The target is a transcriptional regulator of the BlaI/MecI/CopY family from Oscillospiraceae. The binding site is mostly helical and combines residues near the target's N-terminus with a long stretch of its C-terminal region.

Target sequence: MNRLSDSEFTIMQEIWSRSGPVTAGGLVEAFSERRGWKIQTVSTFLTRLVDKGMLTCEKHGGQNLYRVAVSEADYRAGETRDFLREVHGGSVQSFFAALGSPGSLSGAEIEELRRWLDGEGTK

The starting design is an 87-residue minibinder that meets the target with two helices: SSSEEEKEEEIEKLEKLIKIAHRILRKLQEELEEYERKLEEAIESEEGDEEEEEELAEIIDYLDEVIISLRAFIFYLLDRLSAVKAQ

Computed backbone of the complex, before any changes:
């Protein structure tokens, strides 16, 4: 399964919230103030999302129209399955090490998450 | 009954974990955006320090990997919370 970067997921959340197909021009206003993205940047992310199978692309009237290929529900279900596979495969330790790297998190918070996950894995 | 107390305790624990996970996610997203700005500045520099650009891109990839995992964890917690509430 192709994972979505934070920027790619952010764009998909906007697309999933809309009805029907989208264009880069129709999306850019949602991101220009918040992220400073220009239409070329949005177009690049849309191309990546097509390549990852999240969208399909069709030309209409000289512009690209993008349609959802994977629903939000299906995407979330896939991510949940992948996370459970990582937990049961024992590979969550690097995840928790990375959570401690920013320095703003207490060891107690990280340990609470770890204890909860260990309980799920041993059930 | 004991079963209702266990359900309530699990709901409270899940809600607390979801709060913690969202706080961590927001912090990581803020860091990611800062590194993305640094990479953009490095690319636009006329000096063209390729080693700096590569180091910044590696940090960005690392942060994205952690964010991806944390996002999936939050989805899992939300699904668990919904299932417990529906019992």
């Amino acid at each position: 399964m192709n994972r979505l970067s934070d920027s790619e997921f952010t764009i998909m959340q906007e697309i999933w919230s809309r009805s029907g197909p989208v264009t880069a021009g129709g999306l850019v206003e949602a991101f220009s103030e918040r992220r400073g993205w220009k239409i070329q940047t949005v177009s690049t992310f849309l191309t990546r999302l097509v390549d990852k199978g999240m969208l399909t692309c069709e030309k209409h009237g000289g512009q690209n129209l993008y349609r959802v290929a994977v629903s939000e529900a299906d995407y979330r279900a896939g991510e949940t399955r992948d996370f459970l596979r990582e937990v049961h495969g024992g590979s969550v330790q690097s995840f928790f090490a990375a959570l401690g790297s920013p320095g703003s998190l207490s060891g107690a918070e990280i340990e609470e998450l770890r204890r909860w996950l260990d309980g799920e894995g041993t059930k | 009954s004991s079963s209702e107390e266990e359900k309530e305790e699990e709901i409270e624990k899940l809600e607390k974990l979801i709060k913690i996970a969202h706080r961590i996610l927001r912090k990581l997203q803020e860091e990611l955006e800062e590194y993305e700005r640094k990479l953009e500045e490095a690319i636009e520099s006329e000096e063209g320090d390729e080693e700096e650009e590569e180091e910044l891109a590696e940090i960005i990839d690392y942060l994205d990997e952690v964010i991806i995992s944390l996002r999936a964890f939050i989805f899992y917690l939300l699904d668990r919370l919904s299932a417990v509430k529906a019992q």

All structures and outcomes here are computed, with effects judged by comparing predicted interfaces, and nothing is measured. Each variant is compared with the baseline, meaning the best design so far. Substitutions are always in the binder, and target residues are marked as such.

## Variant 1: position 33

The first substitution is E to R at position 33, in helix 1. E33 forms a salt bridge with target R35 but sits near the like charge of target D6. The variant ranks better and becomes the baseline. R33 still packs against R35, despite their shared charge, so the gain may come from removing an acid near D6 while keeping a long side chain.

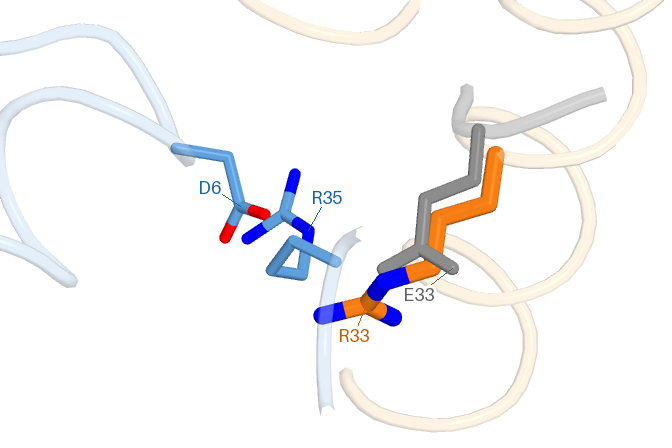
E to R at position 33 with target D6 and R35; close-ups show the old side chain in gray, the new in orange and target residues in blue. In every panel, a dashed line is a polar contact in that particular model; a bond that most other predictions lack is treated as absent in the text.

## Variant 2: positions 16, 24 and 73

This combines K to Q at position 16, I to V at 24 and F to W at 73. K16 pairs with target E112, I24 touches target L105, and F73 lies against target F83, L113 and W116. Predicted affinity holds about level, so the baseline stays. V24 adds target L99 and W73 adds target F95, perhaps offsetting the lost salt bridge and other lost contacts.

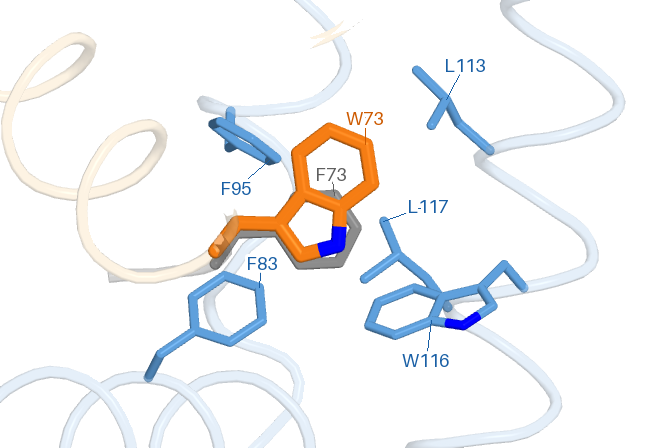
F to W at position 73, with target F83, F95, L113, W116 and L117.

## Variant 3: positions 68, 76 and 77

Helix 2 takes I to K at position 68, Y to W at 76 and L to Y at 77. I68 touches target R3 and L4, Y76 hydrogen-bonds to target E120 amid nonpolar contacts, and both Y76 and L77 meet target W116. This ranks far worse, with no reliable binding pose. Crowding near W116 or repulsion from R3 could be responsible.

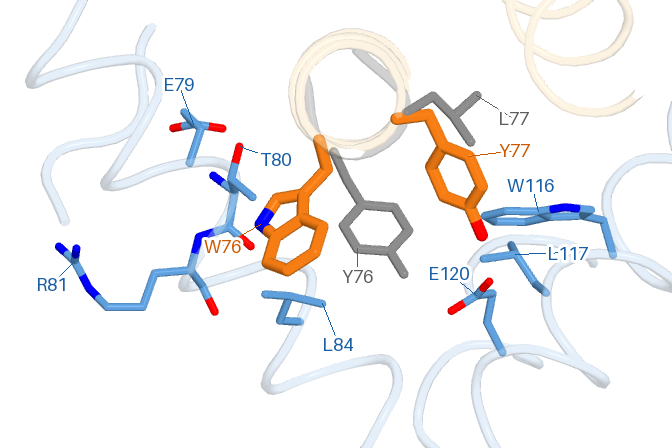
Y to W at position 76 and L to Y at 77, overlaid on the baseline pose with target T80, L84, W116 and E120.

## Variant 4: position 62

Next is Y to I at position 62. Y62 rests on target A98 and hydrogen-bonds to its backbone and to target S101. Predicted affinity falls. I62 makes no lasting contact, probably because it lacks tyrosine's reach and hydroxyl.

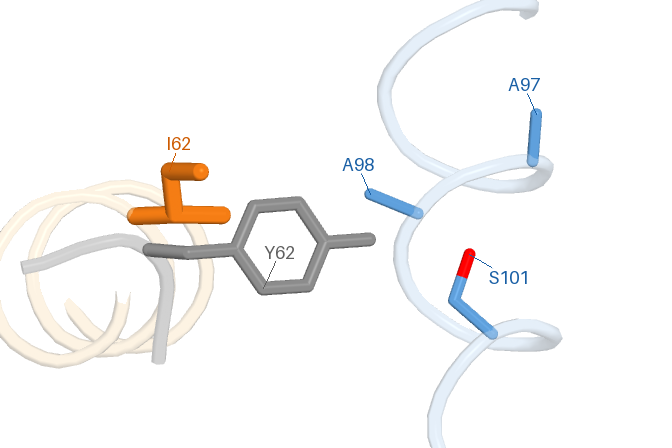
Y to I at position 62, with target A97, A98 and S101.

## Variant 5: positions 33, 63 and 78

The substitutions are R to N at position 33, L to I at 63 and L to M at 78. R33 touches target R35, L63 touches target P102, and L78 grazes target R76. The ranking hardly moves, and none is kept. All three new residues make little or no contact, but helix 1 changes partners, with K16 moving from target E112 to E109, which may compensate.

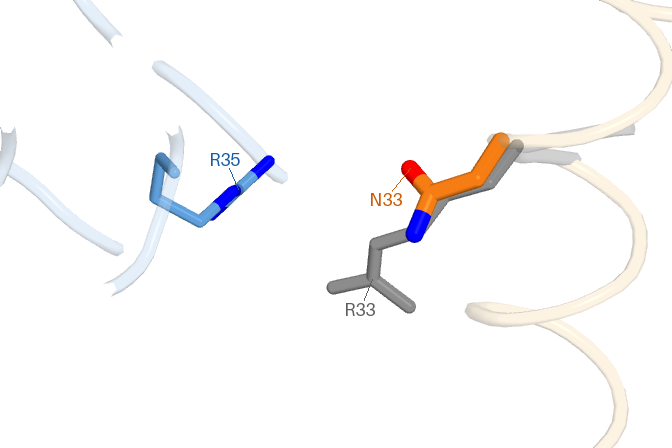
R to N at position 33 beside target R35, with the old binder overlaid on the new pose.

## Variant 6: positions 27 and 71

K to N at position 27 comes with R to I at 71. K27 lies against target L105, while R71 packs against target F9 and hydrogen-bonds to target Y75 and the L4 backbone. Predicted affinity falls sharply, and no dependable pose emerges. Isoleucine cannot make R71's hydrogen bonds, though either substitution could contribute.

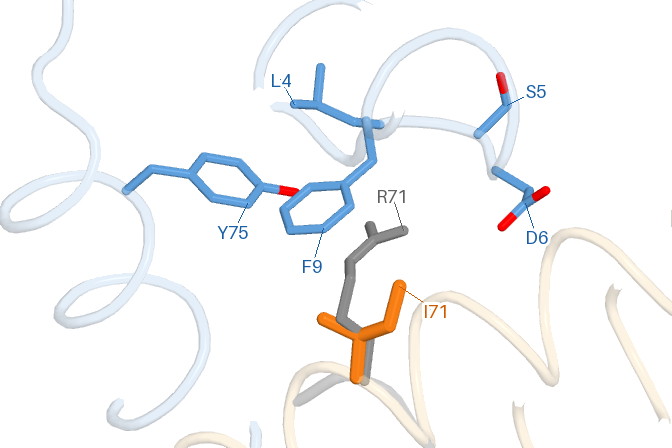
R to I at position 71, overlaid on the baseline pose with target L4, F9 and Y75.

## Variant 7: positions 17 and 71

Here R to I at position 71 is paired with L to V at 17, where the leucine contacts target L113 and W116. The variant ranks far worse, again without a trustworthy pose. Losing R71, which links two distant parts of the target chain, is the shared suspect, although that substitution is never tested alone.

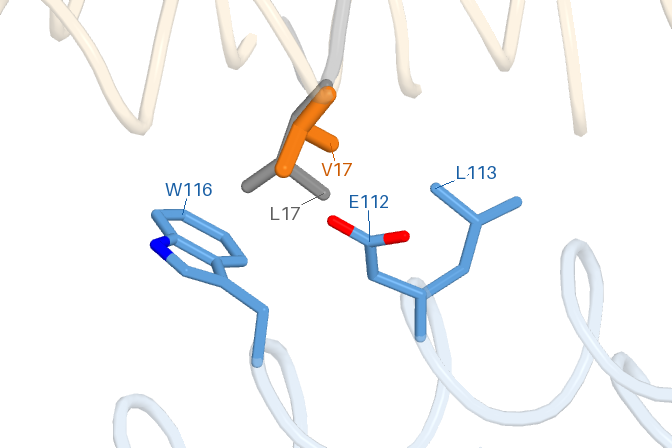
L to V at position 17, overlaid on the baseline pose with target E112, L113 and W116.

## Variant 8: position 17

L to I at position 17 reshapes that same contact with target L113 and W116. Predicted affinity is essentially unchanged, and the baseline stays. I17 keeps both partners and adds target E112, suggesting that either nonpolar residue of this size fits.

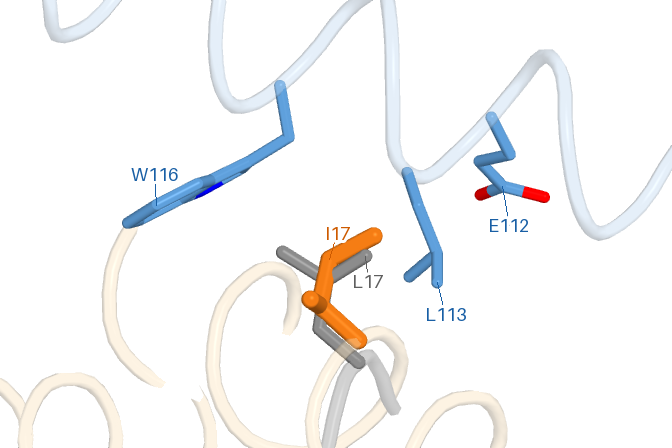
L to I at position 17, with target E112, L113 and W116.

## Variant 9: position 64

D to E at position 64 lengthens an acid that touches target S5 and hydrogen-bonds to the backbone of target D6. The two designs rank about equally, so D64 stays. E64 preserves both contacts, presumably because its carboxylate can still accept the hydrogen bond.

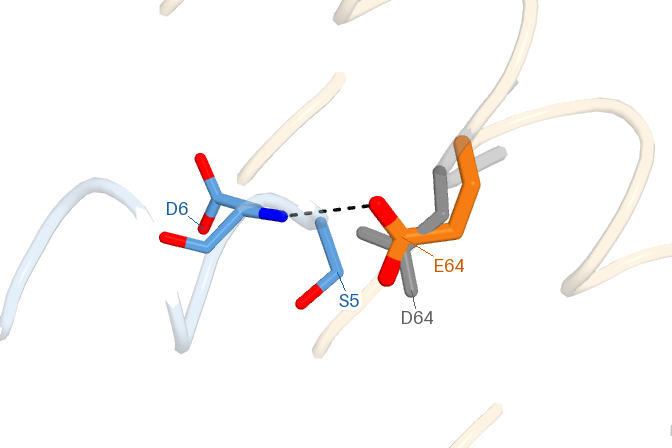
D to E at position 64, with target S5 and D6.

## Variant 10: position 27

K to N at position 27, the lysine against target L105, now appears alone. It ranks worse. N27 only brushes L105, so lysine's long carbon chain probably supplies useful packing. The loss is smaller than in variant 6, which further implicates position 71 there.

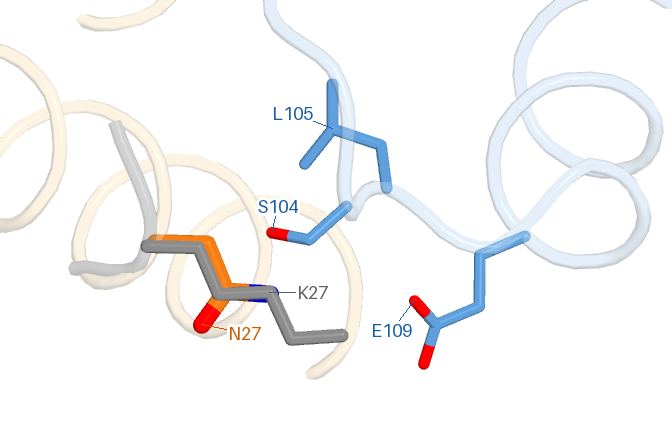
K to N at position 27, with target S104, L105 and E109.

## Variant 11: position 33

R to S at position 33 shortens the side chain lying against target R35. Predicted affinity falls. S33 has no stable contact, and binder E36 loses its salt bridge with R35. Simply lacking a negative charge seems insufficient here. Length may help, though the tie with asparagine in variant 5 leaves that uncertain.

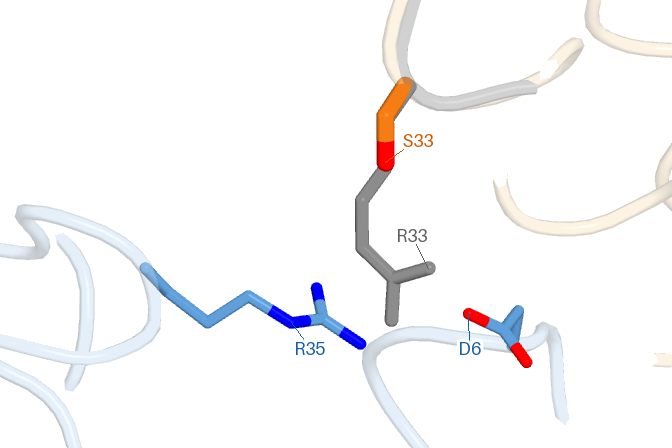
R to S at position 33, with target D6 and R35.

## Variant 12: position 64

D to L at position 64 replaces the acid beside target S5 and D6 with a nonpolar residue. The design ranks far worse and has no convincing pose. Since glutamate is tolerated, the likely requirement is an acceptor for the target's backbone NH, which leucine's side chain cannot provide.

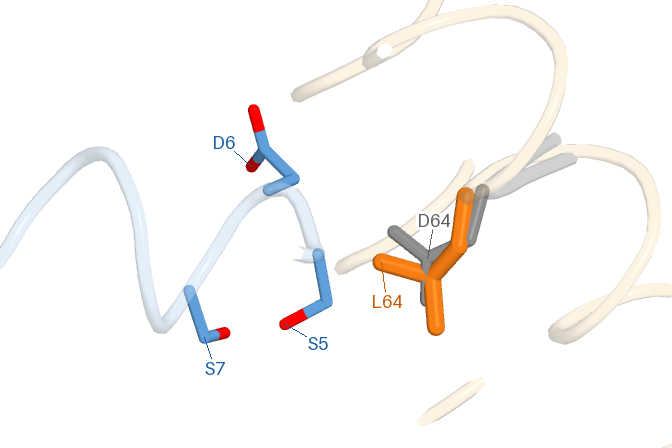
D to L at position 64, overlaid on the baseline pose with target S5, D6 and S7.

## Variant 13: positions 67 and 72

This variant has I to Y at position 67 and A to T at 72. I67 touches target D6, and A72 faces target E79 and F83. Predicted affinity falls steeply. Yet Y67 adds target S5, T72 hydrogen-bonds to E79, and binder R71 gains a salt bridge with E79. These contacts do not explain the loss, though extra bulk may strain the fit.

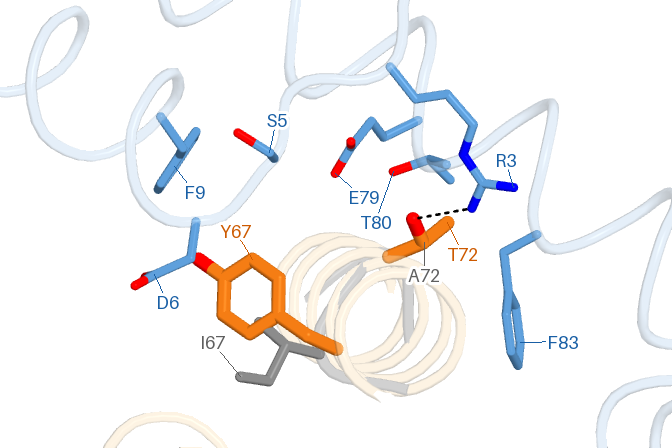
I to Y at position 67 and A to T at 72, with target S5, D6, E79 and F83.

## Variant 14: position 23

R to N at position 23 replaces the salt-bridge partner of target E109. The ranking is about the same, and R23 stays. N23 scarcely reaches E109, so this bridge appears to contribute little.

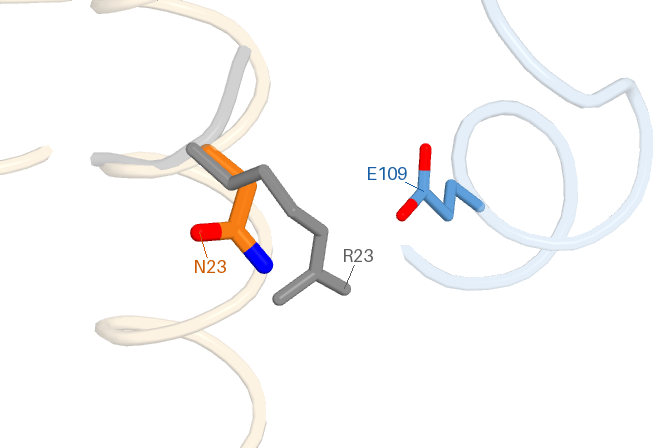
R to N at position 23, with target E109.

## Variant 15: positions 68 and 72

I to A at position 68 accompanies A to G at 72. I68 contacts target R3 and L4, and A72 contacts target E79 and F83. Predicted affinity rises, and both substitutions enter the baseline. A68 keeps only R3, and G72 makes little contact. Elsewhere some contacts go, but binder S69 gains a hydrogen bond to target E86, and R71 pairs with E79. Less bulk may let helix 2 settle better, though neither substitution can be credited alone.

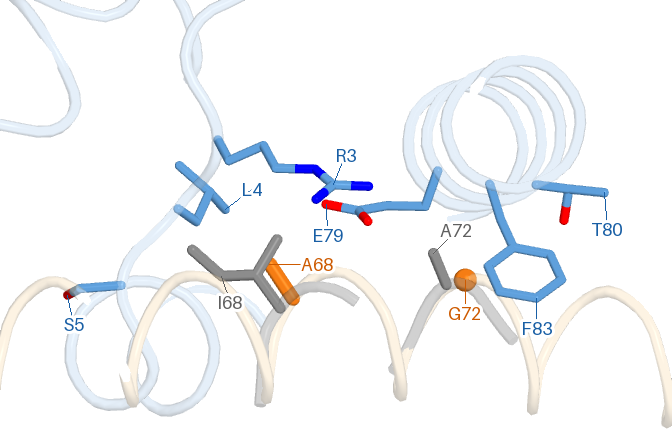
I to A at position 68 and A to G at 72, with target R3, L4, E79 and F83.

## Variant 16: positions 76, 78 and 80

The substitutions are Y to F at position 76, L to E at 78 and R to K at 80. Y76 packs against target T80, L84 and W116 and hydrogen-bonds to target E120. L78 grazes target R76, while R80 pairs with E120 near target K123. The variant ranks better, and all three carry forward. F76 keeps those three packing partners without the hydrogen bond, E78 forms a salt bridge with R76, and K80 retains E120 without the close approach to K123. Better charge matching is a plausible shared explanation.

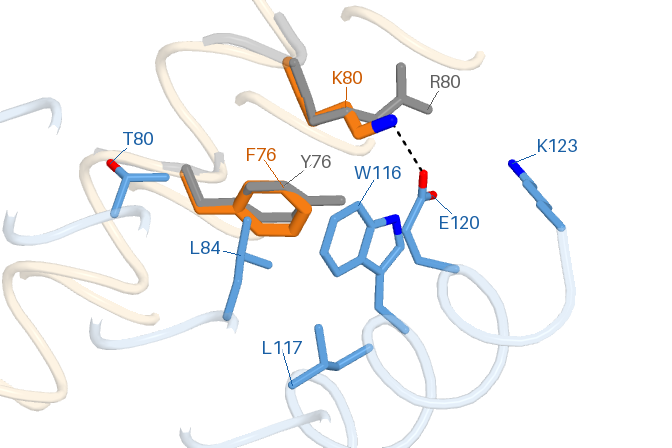
Y to F at position 76 and R to K at 80, with target T80, L84, W116, E120 and K123.

## Variant 17: positions 20 and 33

I to N at position 20 comes with R to G at 33. I20 lies against target E109 and L113, and in this baseline R33 touches target R35 and forms a salt bridge with target D6. Predicted affinity falls. N20 merely skims target E112, G33 makes no lasting contact, and other helix 1 contacts disappear. Lost packing and lost charge pairing could both matter.

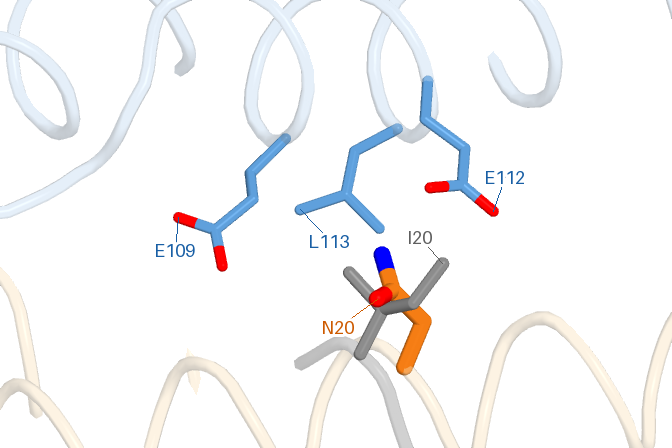
I to N at position 20, with target E109, E112 and L113.

## Variant 18: positions 33, 69 and 78

This combines R to E at position 33, S to Q at 69 and E to L at 78. R33 pairs with target D6, S69 hydrogen-bonds to target R3 and E86, and E78 pairs with target R76. It ranks worse. E33 trades D6 for target R35, Q69 trades R3 for the backbone of target S91, and L78 loses the salt bridge. The two reversions undo parts of earlier gains and may explain the drop, leaving Q69's effect unknown.

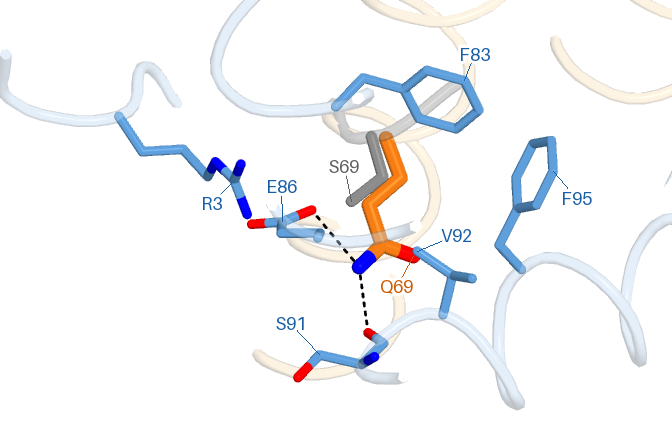
S to Q at position 69, with target R3, E86, S91 and F95.

## Variant 19: positions 70 and 76

L to M at position 70 is paired with F to L at 76. L70 touches target F95, and F76 touches target T80, L84 and W116. Predicted affinity stays about level, so neither is adopted. Both keep their partners, with M70 adding target L99 and L76 adding target F83. Nonpolar character seems to matter more here than exact shape.

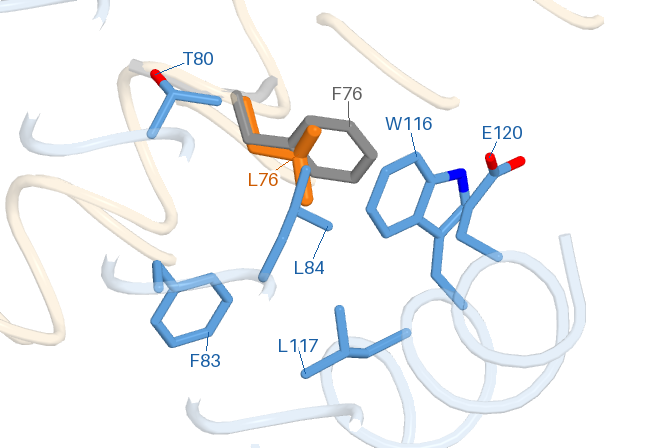
F to L at position 76, with target T80, F83, L84 and W116.

## The final design

The best design is variant 16, which ranks far better than the start and has a confidently predicted interface. It differs from the start by R33, A68, G72, F76, E78 and K80.

Final sequence: SSSEEEKEEEIEKLEKLIKIAHRILRKLQEELREYERKLEEAIESEEGDEEEEEELAEIIDYLDEVIASLRGFIFFLEDKLSAVKAQ

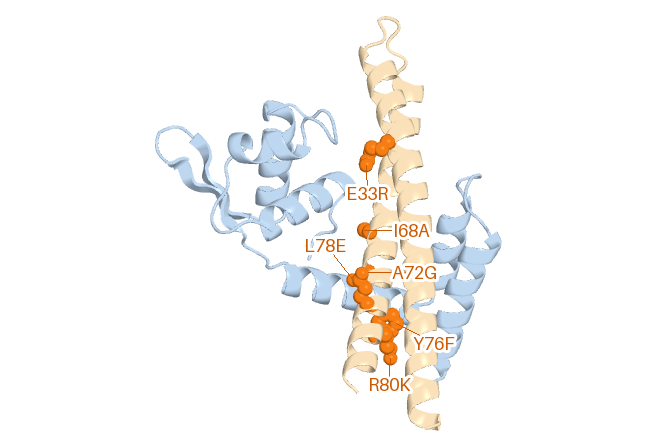
The final complex, with the target in pale blue, the binder in pale orange and side chains that differ from the start as orange spheres.

## What this target wants

The predictions favor polar anchors at the target's N-terminus: an acid at binder position 64 for the D6 backbone and, on less direct evidence, arginine at 71 for the L4 backbone and Y75. Tyrosine at 62 and lysine at 27 also help, apparently through their reach toward target A98 and L105.

Nonpolar residues at binder positions 17, 20, 24, 70, 73, 76 and 77 cover the target's hydrophobic surface, including F95, L105, L113 and W116. Several tolerate conservative substitutions. Small residues are favored at 68 and 72, at least as a pair. Around this core, the preferred charges are arginine at 33 near target D6, glutamate at 78 for target R76, and lysine at 80 for target E120, the last two supported only in combination with F76.

The predictions argue against nonpolar replacements at 64 or 71, shortening 27 or 62, and serine or glutamate at 33. They also disfavor added bulk at 67 and 72 together, and the combination of lysine at 68 with larger aromatics at 76 and 77. Extra contacts alone do not guarantee higher predicted affinity.